Biochemist: The target is glutamyl-tRNA amidotransferase from bacterial candidate phyla: MSLTQDIRKNMFEASKVGDTKCADILKMVLADIKNEEIVLGESLTDEQVLKVLRKQKKRVEDSIEGFTKMNREDLISKEKEQLKVLETYLPALMSEEDITKVIKKVIDESGASSMRDMGLVMGKSMKELGDMADGNTVRNIVQGLLS

The starting antibody Fv, numbered sequentially along each chain, is: VH: EVQLVESGGGLVQPGGSLRLSCAASGFTLSKNIMNWVRQAPGKGLEWVGEIINTLKGVTTHYAESVKGRFTISRDDSKNSLYLQMNSLKTEDTAVYYCARLQPQFDEDGGLYWDMDPWGQGTTVTVSS VL: DIVMTQTPLSLSVTPGQPASISCKSSQSLVDYKGAIDLNWVLQKPGQSPQRLIYEASKRYSGVPDRFSGSGSGTDFTLKISRVEAEDVGVYYCMQLKKLPTFGQGTKLEIK

This is the structural model for those sequences.
């Protein structure tokens, strides 16, 4: 069963039980998927659907940040519920501590010693970590260890 | 703003010594790869050397033409880079630049190397 | 050391006409992850070098789109589609895969 099919199933179930916050965010995700499929001329892979989900997560996180700056906490709870829904489809992220352990192992095994090795270390680390680590987090850790 | 300013150039006799300075502002010099690059009159750019942090400590590397005669150092408390030039030869006559080299990331997250800024240069003339 | 060889060493171009500069490296400039560690810099008369192109083909911010870079492996080209008076100077390719080395430079003049 594709990720698109799972999202569609869960959107239908959320609508059925009146969970409008869940249904609404999943409808937006499905609309974005459809728009991308029209541009591509074919169905999205699960990997491409994950990119759509990450975009939606970013939009929701930016909204939370904006509402926090405006002291609009009344609006934040709605956005946090939508964020939780999106996160159920995304891989669990490793802690920075565990990411750092992986990166240190890569540094040791590759013989990397300086910022000049940053590309090598990032490439090998992202290969090992996959979707369990945010690329910006990996970058920051690698740069900190090799600087 | 990010800036590098070289100083200490001048006229010196063959076999003499001279120390160049490079003051950095707007960034922490010790967190970057710092380079000396020179340009002889009417000639192209020639890399002279670098100072770089490694896991084993601070390390320097030099072009073969200056190895054993030039020493790069830095003073982190003054955010300054130095080039000690000994046993100078007439072929060391050049404008000397300092330059920062750092990793950068494009919109797609791709790593690239960025040599920027460069200082204005300081002129060293080695002549009898 | 990676040796960088530029051709031509001098170029005289009528304004509005294209220019093309070749750079060859003695070793591949592709790093472990597939990125190309080749940059182009310009030194205008009386000025310090300034950055133009990174990763063989990508323009730094503020660099006009008439500048384009191409190539991979060991052979690289910088093109200026329509040379303007402000483009006068010396162009260097520079490799950053290892300790930096420069091409000899290509002097661009307007005729």
């Amino acid at each position: 069963m594709s990720l698109t099919q799972d999202i569609r199933k869960n959107m239908f179930e959320a609508s059925k039980v009146g969970d409008t916050k869940c249904a609404d965010i999943l409808k937006m995700v499905l609309a974005d998927i459809k728009n991308e499929e029209i541009v591509l001329g074919e169905s999205l892979t699960d990997e491409q659907v994950l990119k759509v989900l990450r975009k939606q997560k970013k939009r929701v996180e930016d909204s939370i940040e904006g509402f926090t700056k405006m002291n609009r906490e009344d609006l934040i709870s709605k956005e946090k519920e939508q964020l939780k829904v999106l996160e159920t489809y995304l891989p669990a992220l490793m802690s920075e501590e565990d990411i750092t352990k992986v990166i240190k192992k890569v540094i040791d095994e590759s013989g990397a010693s300086s910022m000049r090795d940053m590309g090598l270390v990032m490439g090998k680390s992202m290969k090992e970590l996959g979707d369990m680590a945010d690329g910006n987090t990996v970058r920051n850790i690698v740069q900190g260890l090799l600087s | 703003e990010v800036q590098l300013v070289e100083s200490g150039g001048g006229l010196v006799q063959p076999g003499g010594s001279l120390r160049l300075s490079c003051a950095a502002s707007g960034f922490t010099l010790s967190k970057n790869i710092m380079n000396w690059v020179r340009q002889a009159p009417g000639k192209g750019l020639e890399w002279v050397g670098e100072i770089i942090n490694t896991l084993k400590g601070v390390t320097t590397h030099y072009a073969e033409s200056v190895k054993g005669r030039f020493t790069i150092s830095r003073d982190d408390s003054k955010n300054s880079l130095y080039l000690q030039m000994n046993s100078l030869k007439t072929e060391d006559t050049a404008v000397y630049y300092c330059a920062r080299l750092q990793p950068q990331f494009d919109e797609d997250g791709g790593l690239y190397w960025d040599m920027d800024p460069w200082g204005q240069g300081t002129t060293v003339t080695v002549s009898s | 050391d990676i040796v960088m060889t530029q051709t031509p060493l001098s170029l005289s171009v009528t304004p509005g006409q294209p220019a093309s500069i070749s750079c060859k490296s003695s070793q591949s400039l592709v790093d472990y992850k597939g990125a190309i560690d080749l940059n182009w810099v310009l030194q205008k008369p009386g000025q310090s070098p300034q950055r133009l192109i990174y990763e063989a083909s990508k323009r730094y911010s503020g660099v006009p789109d008439r500048f384009s870079g191409s190539g991979s492996g060991t052979d690289f080209t910088l093109k200026i589609s329509r040379v303007e008076a402000e483009d006068v100077g010396v162009y260097y390719c520079m490799q950053l895969k290892k300790l930096p080395t420069f091409g000899q430079g290509t002097k661009l003049e307007i005729k």

Structural biologist: All structures and binding effects here are model predictions, not experimental findings.

Biochemist: What happens in the first trial, with heavy-chain L29V/I52E/F105W?

Structural biologist: Predicted affinity increases greatly, and this design becomes the reference. Heavy-chain I52 rests against target S114 and R116, whereas E52 hydrogen-bonds to target S114 and the M115 backbone. Heavy-chain W105 keeps the phenylalanine's contacts with target M118, M122 and R139, and adds a hydrogen bond to Q143, as an indole NH can. Heavy-chain position 29 has no lasting contact either way. The new bonds plausibly explain the gain, though no mutation is tested alone.

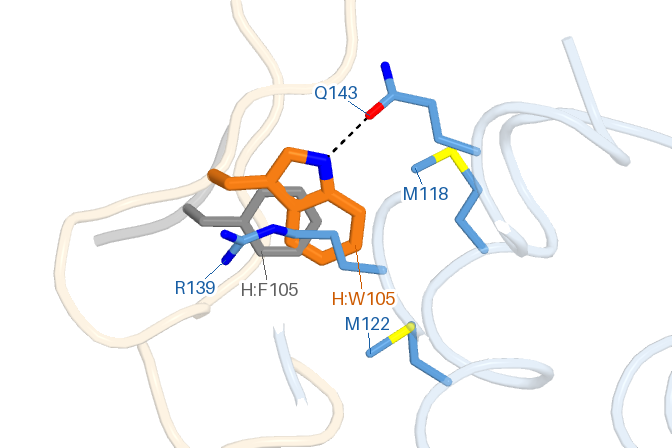
Heavy-chain F105W, with the old side chain gray, the new one orange, and target M118, M122, R139 and Q143 blue. Dashes in these pictures mark polar contacts in a single prediction; a bond that most other predictions lack is treated as absent in the text.

Biochemist: How about heavy-chain L55T/P103A with light-chain L96I?

Structural biologist: That design is far inferior by the score, so the reference stays. Heavy-chain T55 adds a hydrogen bond to target S113, and heavy-chain A103 trades proline's contact with target M115 for a backbone bond to R139. However, light-chain position 96 loses its backbone bond to target R116, and heavy-chain W105 its bond to target Q143. The new bonds apparently cannot compensate.

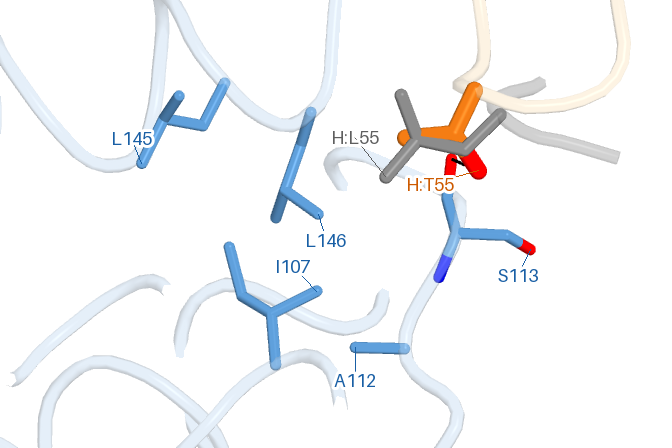
Heavy-chain L55T beside target I107, A112, S113, L145 and L146.

Biochemist: What comes of heavy-chain L101V/W113F with light-chain D31Q?

Structural biologist: Predicted affinity is higher, making this the new reference. Heavy-chain F113 lies against target M115 and R116 as tryptophan does, so a smaller ring seems sufficient. Heavy-chain position 101 still only grazes target R116, and light-chain position 31 still has no stable contact. The contacts do not explain the gain.

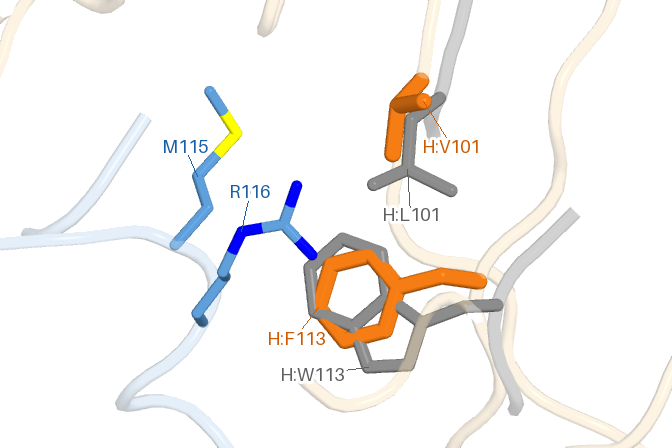
Heavy-chain L101V/W113F with target M115 and R116.

Biochemist: And heavy-chain I33V/T54Y with light-chain Y32W?

Structural biologist: By the model, it is much less likely to bind than the reference. The shorter heavy-chain V33 hardly reaches target M115 and R116, and heavy-chain Y54 loses threonine's contacts with target S113 and S114. Nearby, heavy-chain E52 and L55 lose their bonds to the target backbone, suggesting a displaced loop. Light-chain W32 exchanges target G119 for M126.

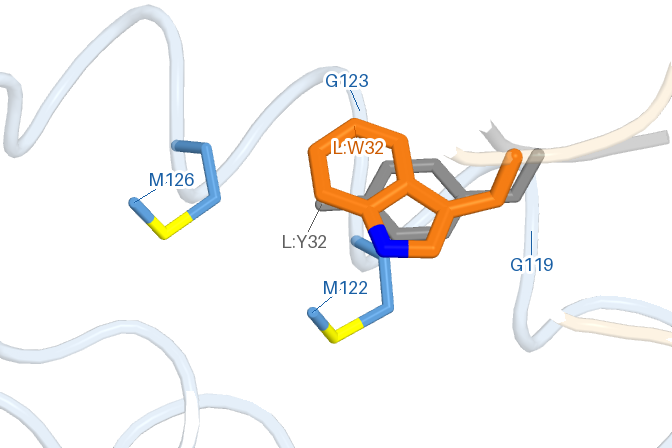
Light-chain Y32W with target G119, M122, G123 and M126.

Biochemist: What does heavy-chain V58I/Q104R/D108G do?

Structural biologist: Predicted affinity is essentially unchanged, and the reference is kept. None of these positions engages the target consistently, before or after, which may be why the charge changes matter so little.

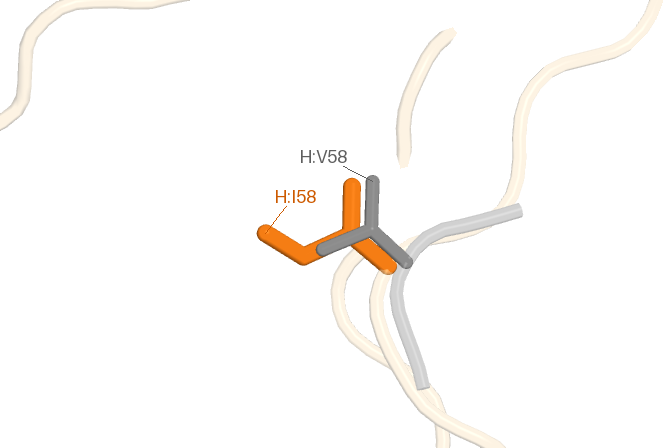
Heavy-chain V58I, with no target residue near enough to draw.

Biochemist: How does heavy-chain N53Y/T54V with light-chain Y32W fare?

Structural biologist: Predicted affinity decreases. Heavy-chain Y53 only brushes the target's C-terminus, much like asparagine. Heavy-chain V54 keeps threonine's contacts, but its neighbours L55 and K56 let go of target L146 and S113, respectively. Light-chain W32 again lacks tyrosine's contact with target G119. These losses could account for the decline.

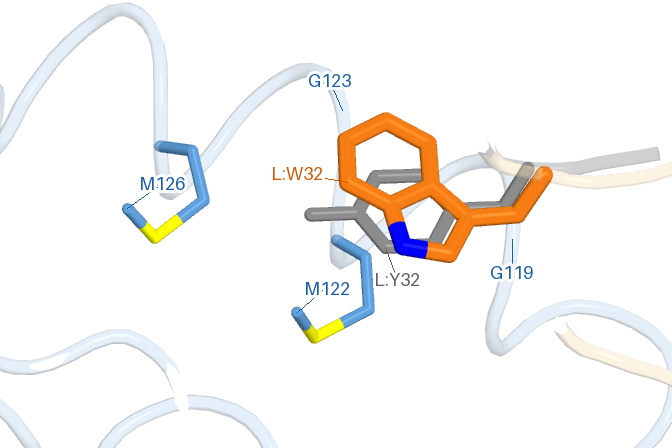
Light-chain Y32W near target G119, M122, G123 and M126.

Biochemist: What about heavy-chain E52F with light-chain Y32F/P100W?

Structural biologist: It is far inferior to the reference by the score. The model cannot place this antibody reliably, so its contacts are unknown. Phenylalanine cannot make the side-chain hydrogen bonds of heavy-chain E52, and light-chain W100 might crowd target R116, but these explanations are conjecture.

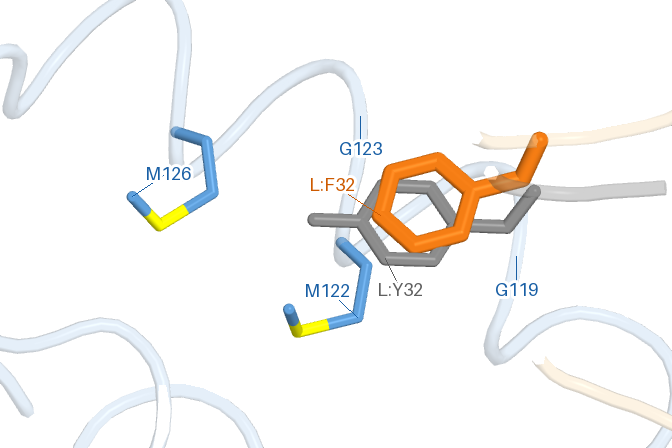
Light-chain Y32F with target G119, M122, G123 and M126.

Biochemist: And the trial of heavy-chain D106S/D108G with light-chain I36S?

Structural biologist: By the model, it is about as likely to bind as the reference, which stays. Neither the old nor the new residues hold on to the target, so these two aspartates appear dispensable.

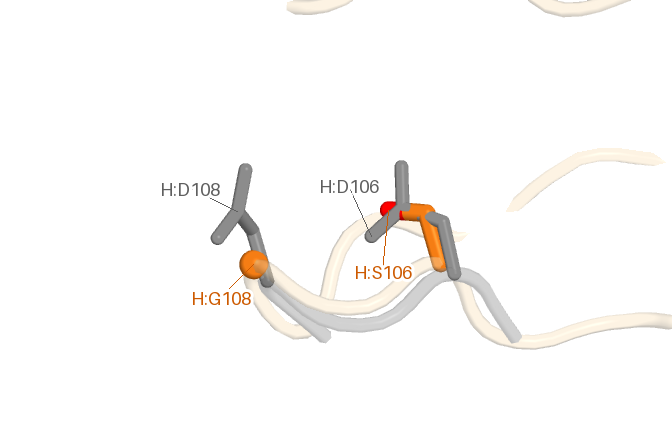
Heavy-chain D106S/D108G, with no target residue within drawing range.

Biochemist: What follows from heavy-chain E50Q/L55S with light-chain P100E?

Structural biologist: Predicted affinity is lower. The salt bridge from heavy-chain E50 to target R116 becomes a neutral hydrogen bond. Light-chain E100 supplies another bridge, yet the arginine loses its contact with heavy-chain F113 and its bond to the light-chain K98 backbone, so the acid's location may matter. Heavy-chain S55 also gives up leucine's contact with target L146 while adding a bond to S113.

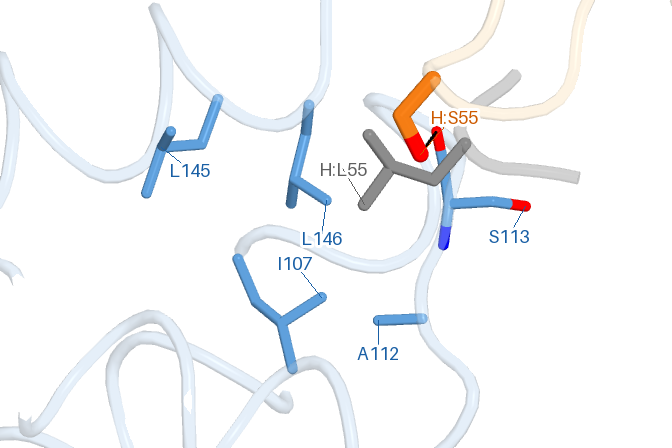
Heavy-chain L55S beside target I107, A112, S113, L145 and L146.

Biochemist: How about heavy-chain T54N/L55K with light-chain L96D?

Structural biologist: This design is inferior by the score. Heavy-chain N54 bonds to the backbone of target S113, but heavy-chain K55 loses leucine's backbone pairing there and moves against target L145. Heavy-chain E52 loses its bond to target S114, and light-chain positions 96 and 98 lose theirs to target R116. The added aspartate forms no salt bridge, so it probably offers little in return.

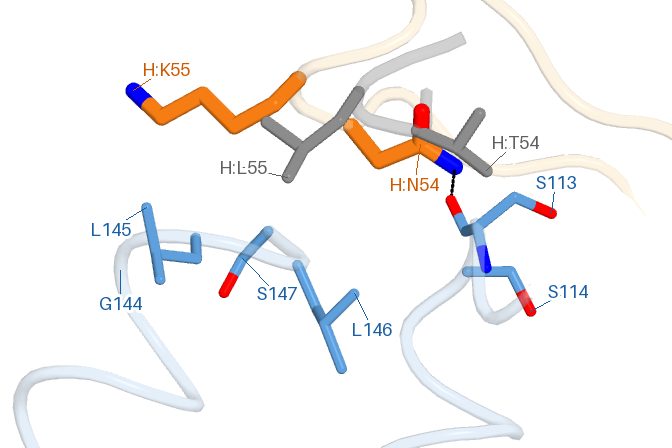
Heavy-chain T54N/L55K near target S113, S114, L145, L146 and S147, with the old binder overlaid on the new pose.

Biochemist: What happens with heavy-chain P103Q/F113L and light-chain K98I?

Structural biologist: Relative to the reference, predicted affinity decreases. Heavy-chain Q103 retains contact with target M115 and M118, and light-chain I98 retains the backbone bond to target R116. Heavy-chain L113, however, leaves target M115 and scarcely meets R116. Losing the ring is a plausible cause, since aromatic faces suit both methionine and arginine.

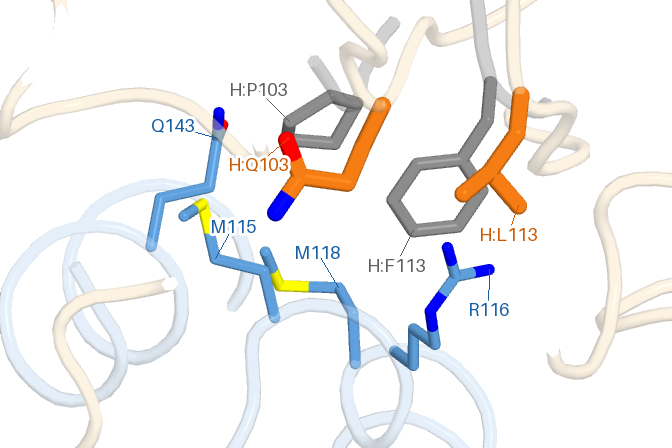
Heavy-chain P103Q/F113L with target M115, R116, M118 and Q143.

Biochemist: And heavy-chain E52R/W105F/D108G?

Structural biologist: The model rates it less likely to bind. Heavy-chain R52 still hydrogen-bonds to target S114, but loses the M115 backbone bond and brings positive charge close to target R116. Heavy-chain F105 lacks tryptophan's bond to target Q143. Either could hurt, whereas heavy-chain D108G is less suspect, having appeared in both neutral trials.

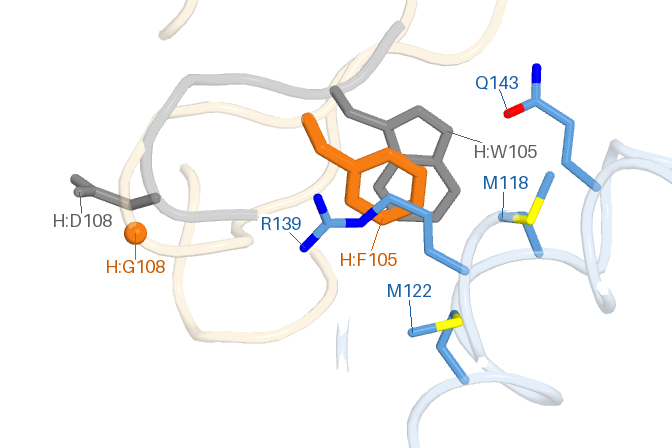
Heavy-chain W105F/D108G with target M118, M122, R139 and Q143.

Biochemist: What is the result for heavy-chain V101Y with light-chain L96Q/K98Y?

Structural biologist: Predicted affinity is much lower. Heavy-chain Y101 presses against target R116, which valine only skims, while light-chain positions 96 and 98 lose their backbone bonds to that arginine. Light-chain Y32 also loses target M122. The added bulk may push the arginine away from its partners.

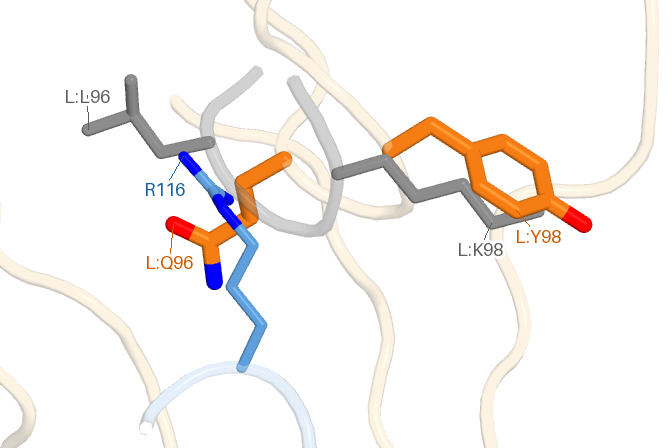
Light-chain L96Q/K98Y with target R116.

Biochemist: How does heavy-chain N32E/E50D/W105V compare?

Structural biologist: By the score, it is far inferior. Heavy-chain D50 keeps the charge but loses the salt bridge to target R116, presumably because it is shorter. Heavy-chain V105 still meets target M122 and R139 but makes no bond to Q143. Heavy-chain position 32 remains marginal against target M115.

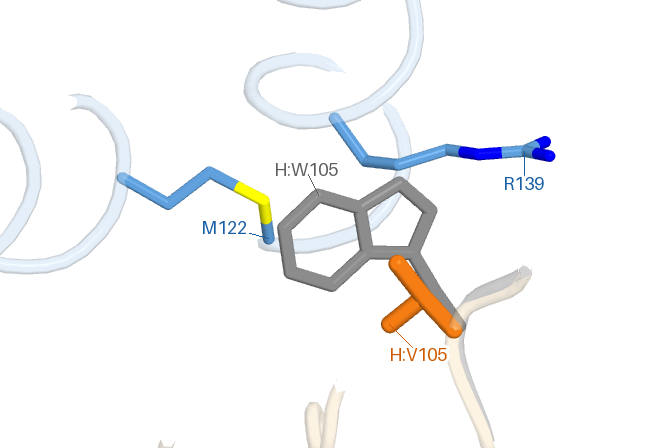
Heavy-chain W105V near target M122 and R139, with the old binder overlaid on the new pose.

Biochemist: What about heavy-chain N32M/T54H/F113D?

Structural biologist: Predicted affinity decreases sharply. Heavy-chain D113 loses the ring's contacts with target M115 and R116, despite a charge that could attract arginine. Heavy-chain E52 and M32 also lose touch with target M115. Heavy-chain H54 gains a hydrogen bond to target S113 but leaves S114. Uncovering the hydrophobic methionine may be the main cost.

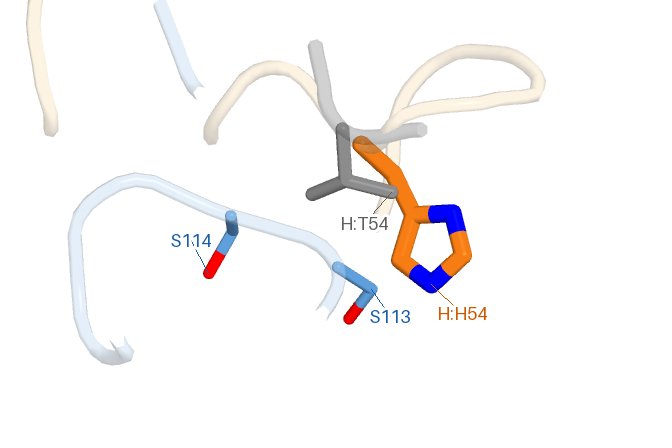
Heavy-chain T54H with target S113 and S114.

Biochemist: Which design is best overall?

Structural biologist: The reference from the third trial, whose predicted affinity is far higher than the starting design's. It carries heavy-chain L29V/I52E/L101V/F105W/W113F and light-chain D31Q: VH: EVQLVESGGGLVQPGGSLRLSCAASGFTVSKNIMNWVRQAPGKGLEWVGEIENTLKGVTTHYAESVKGRFTISRDDSKNSLYLQMNSLKTEDTAVYYCARVQPQWDEDGGLYFDMDPWGQGTTVTVSS VL: DIVMTQTPLSLSVTPGQPASISCKSSQSLVQYKGAIDLNWVLQKPGQSPQRLIYEASKRYSGVPDRFSGSGSGTDFTLKISRVEAEDVGVYYCMQLKKLPTFGQGTKLEIK

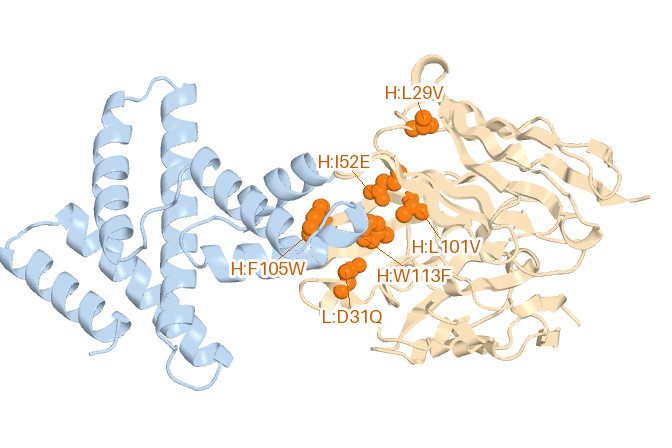
The final complex, with the target pale blue, the binder pale orange, and side chains that differ from the start as orange spheres.

Biochemist: So what does this target want from a binder?

Structural biologist: The mutations come in groups, so individual preferences are inferred. The predictions favor surrounding target R116 with a glutamate at heavy-chain 50 and backbone hydrogen bonds from light-chain 96 and 98. They favor covering target M115 with an aromatic ring at heavy-chain 113, helped by the nonpolar heavy-chain I33 and P103.

Along target S113 to M115, they favor a hydrogen-bond acceptor such as glutamate at heavy-chain 52, followed by a compact threonine at 54 and leucine at 55. Tryptophan at heavy-chain 105 offers a broad surface to target M122 and R139, plus a bond to Q143. Heavy-chain L111 covers target M118, and light-chain Y32 lies over target G119, M122 and G123.

The predictions argue against shortening or neutralizing heavy-chain E50, removing the ring at heavy-chain 113, and putting bulk or positive charge beside target R116. Extra contacts do not appear to pay when they displace the existing hydrogen bonds.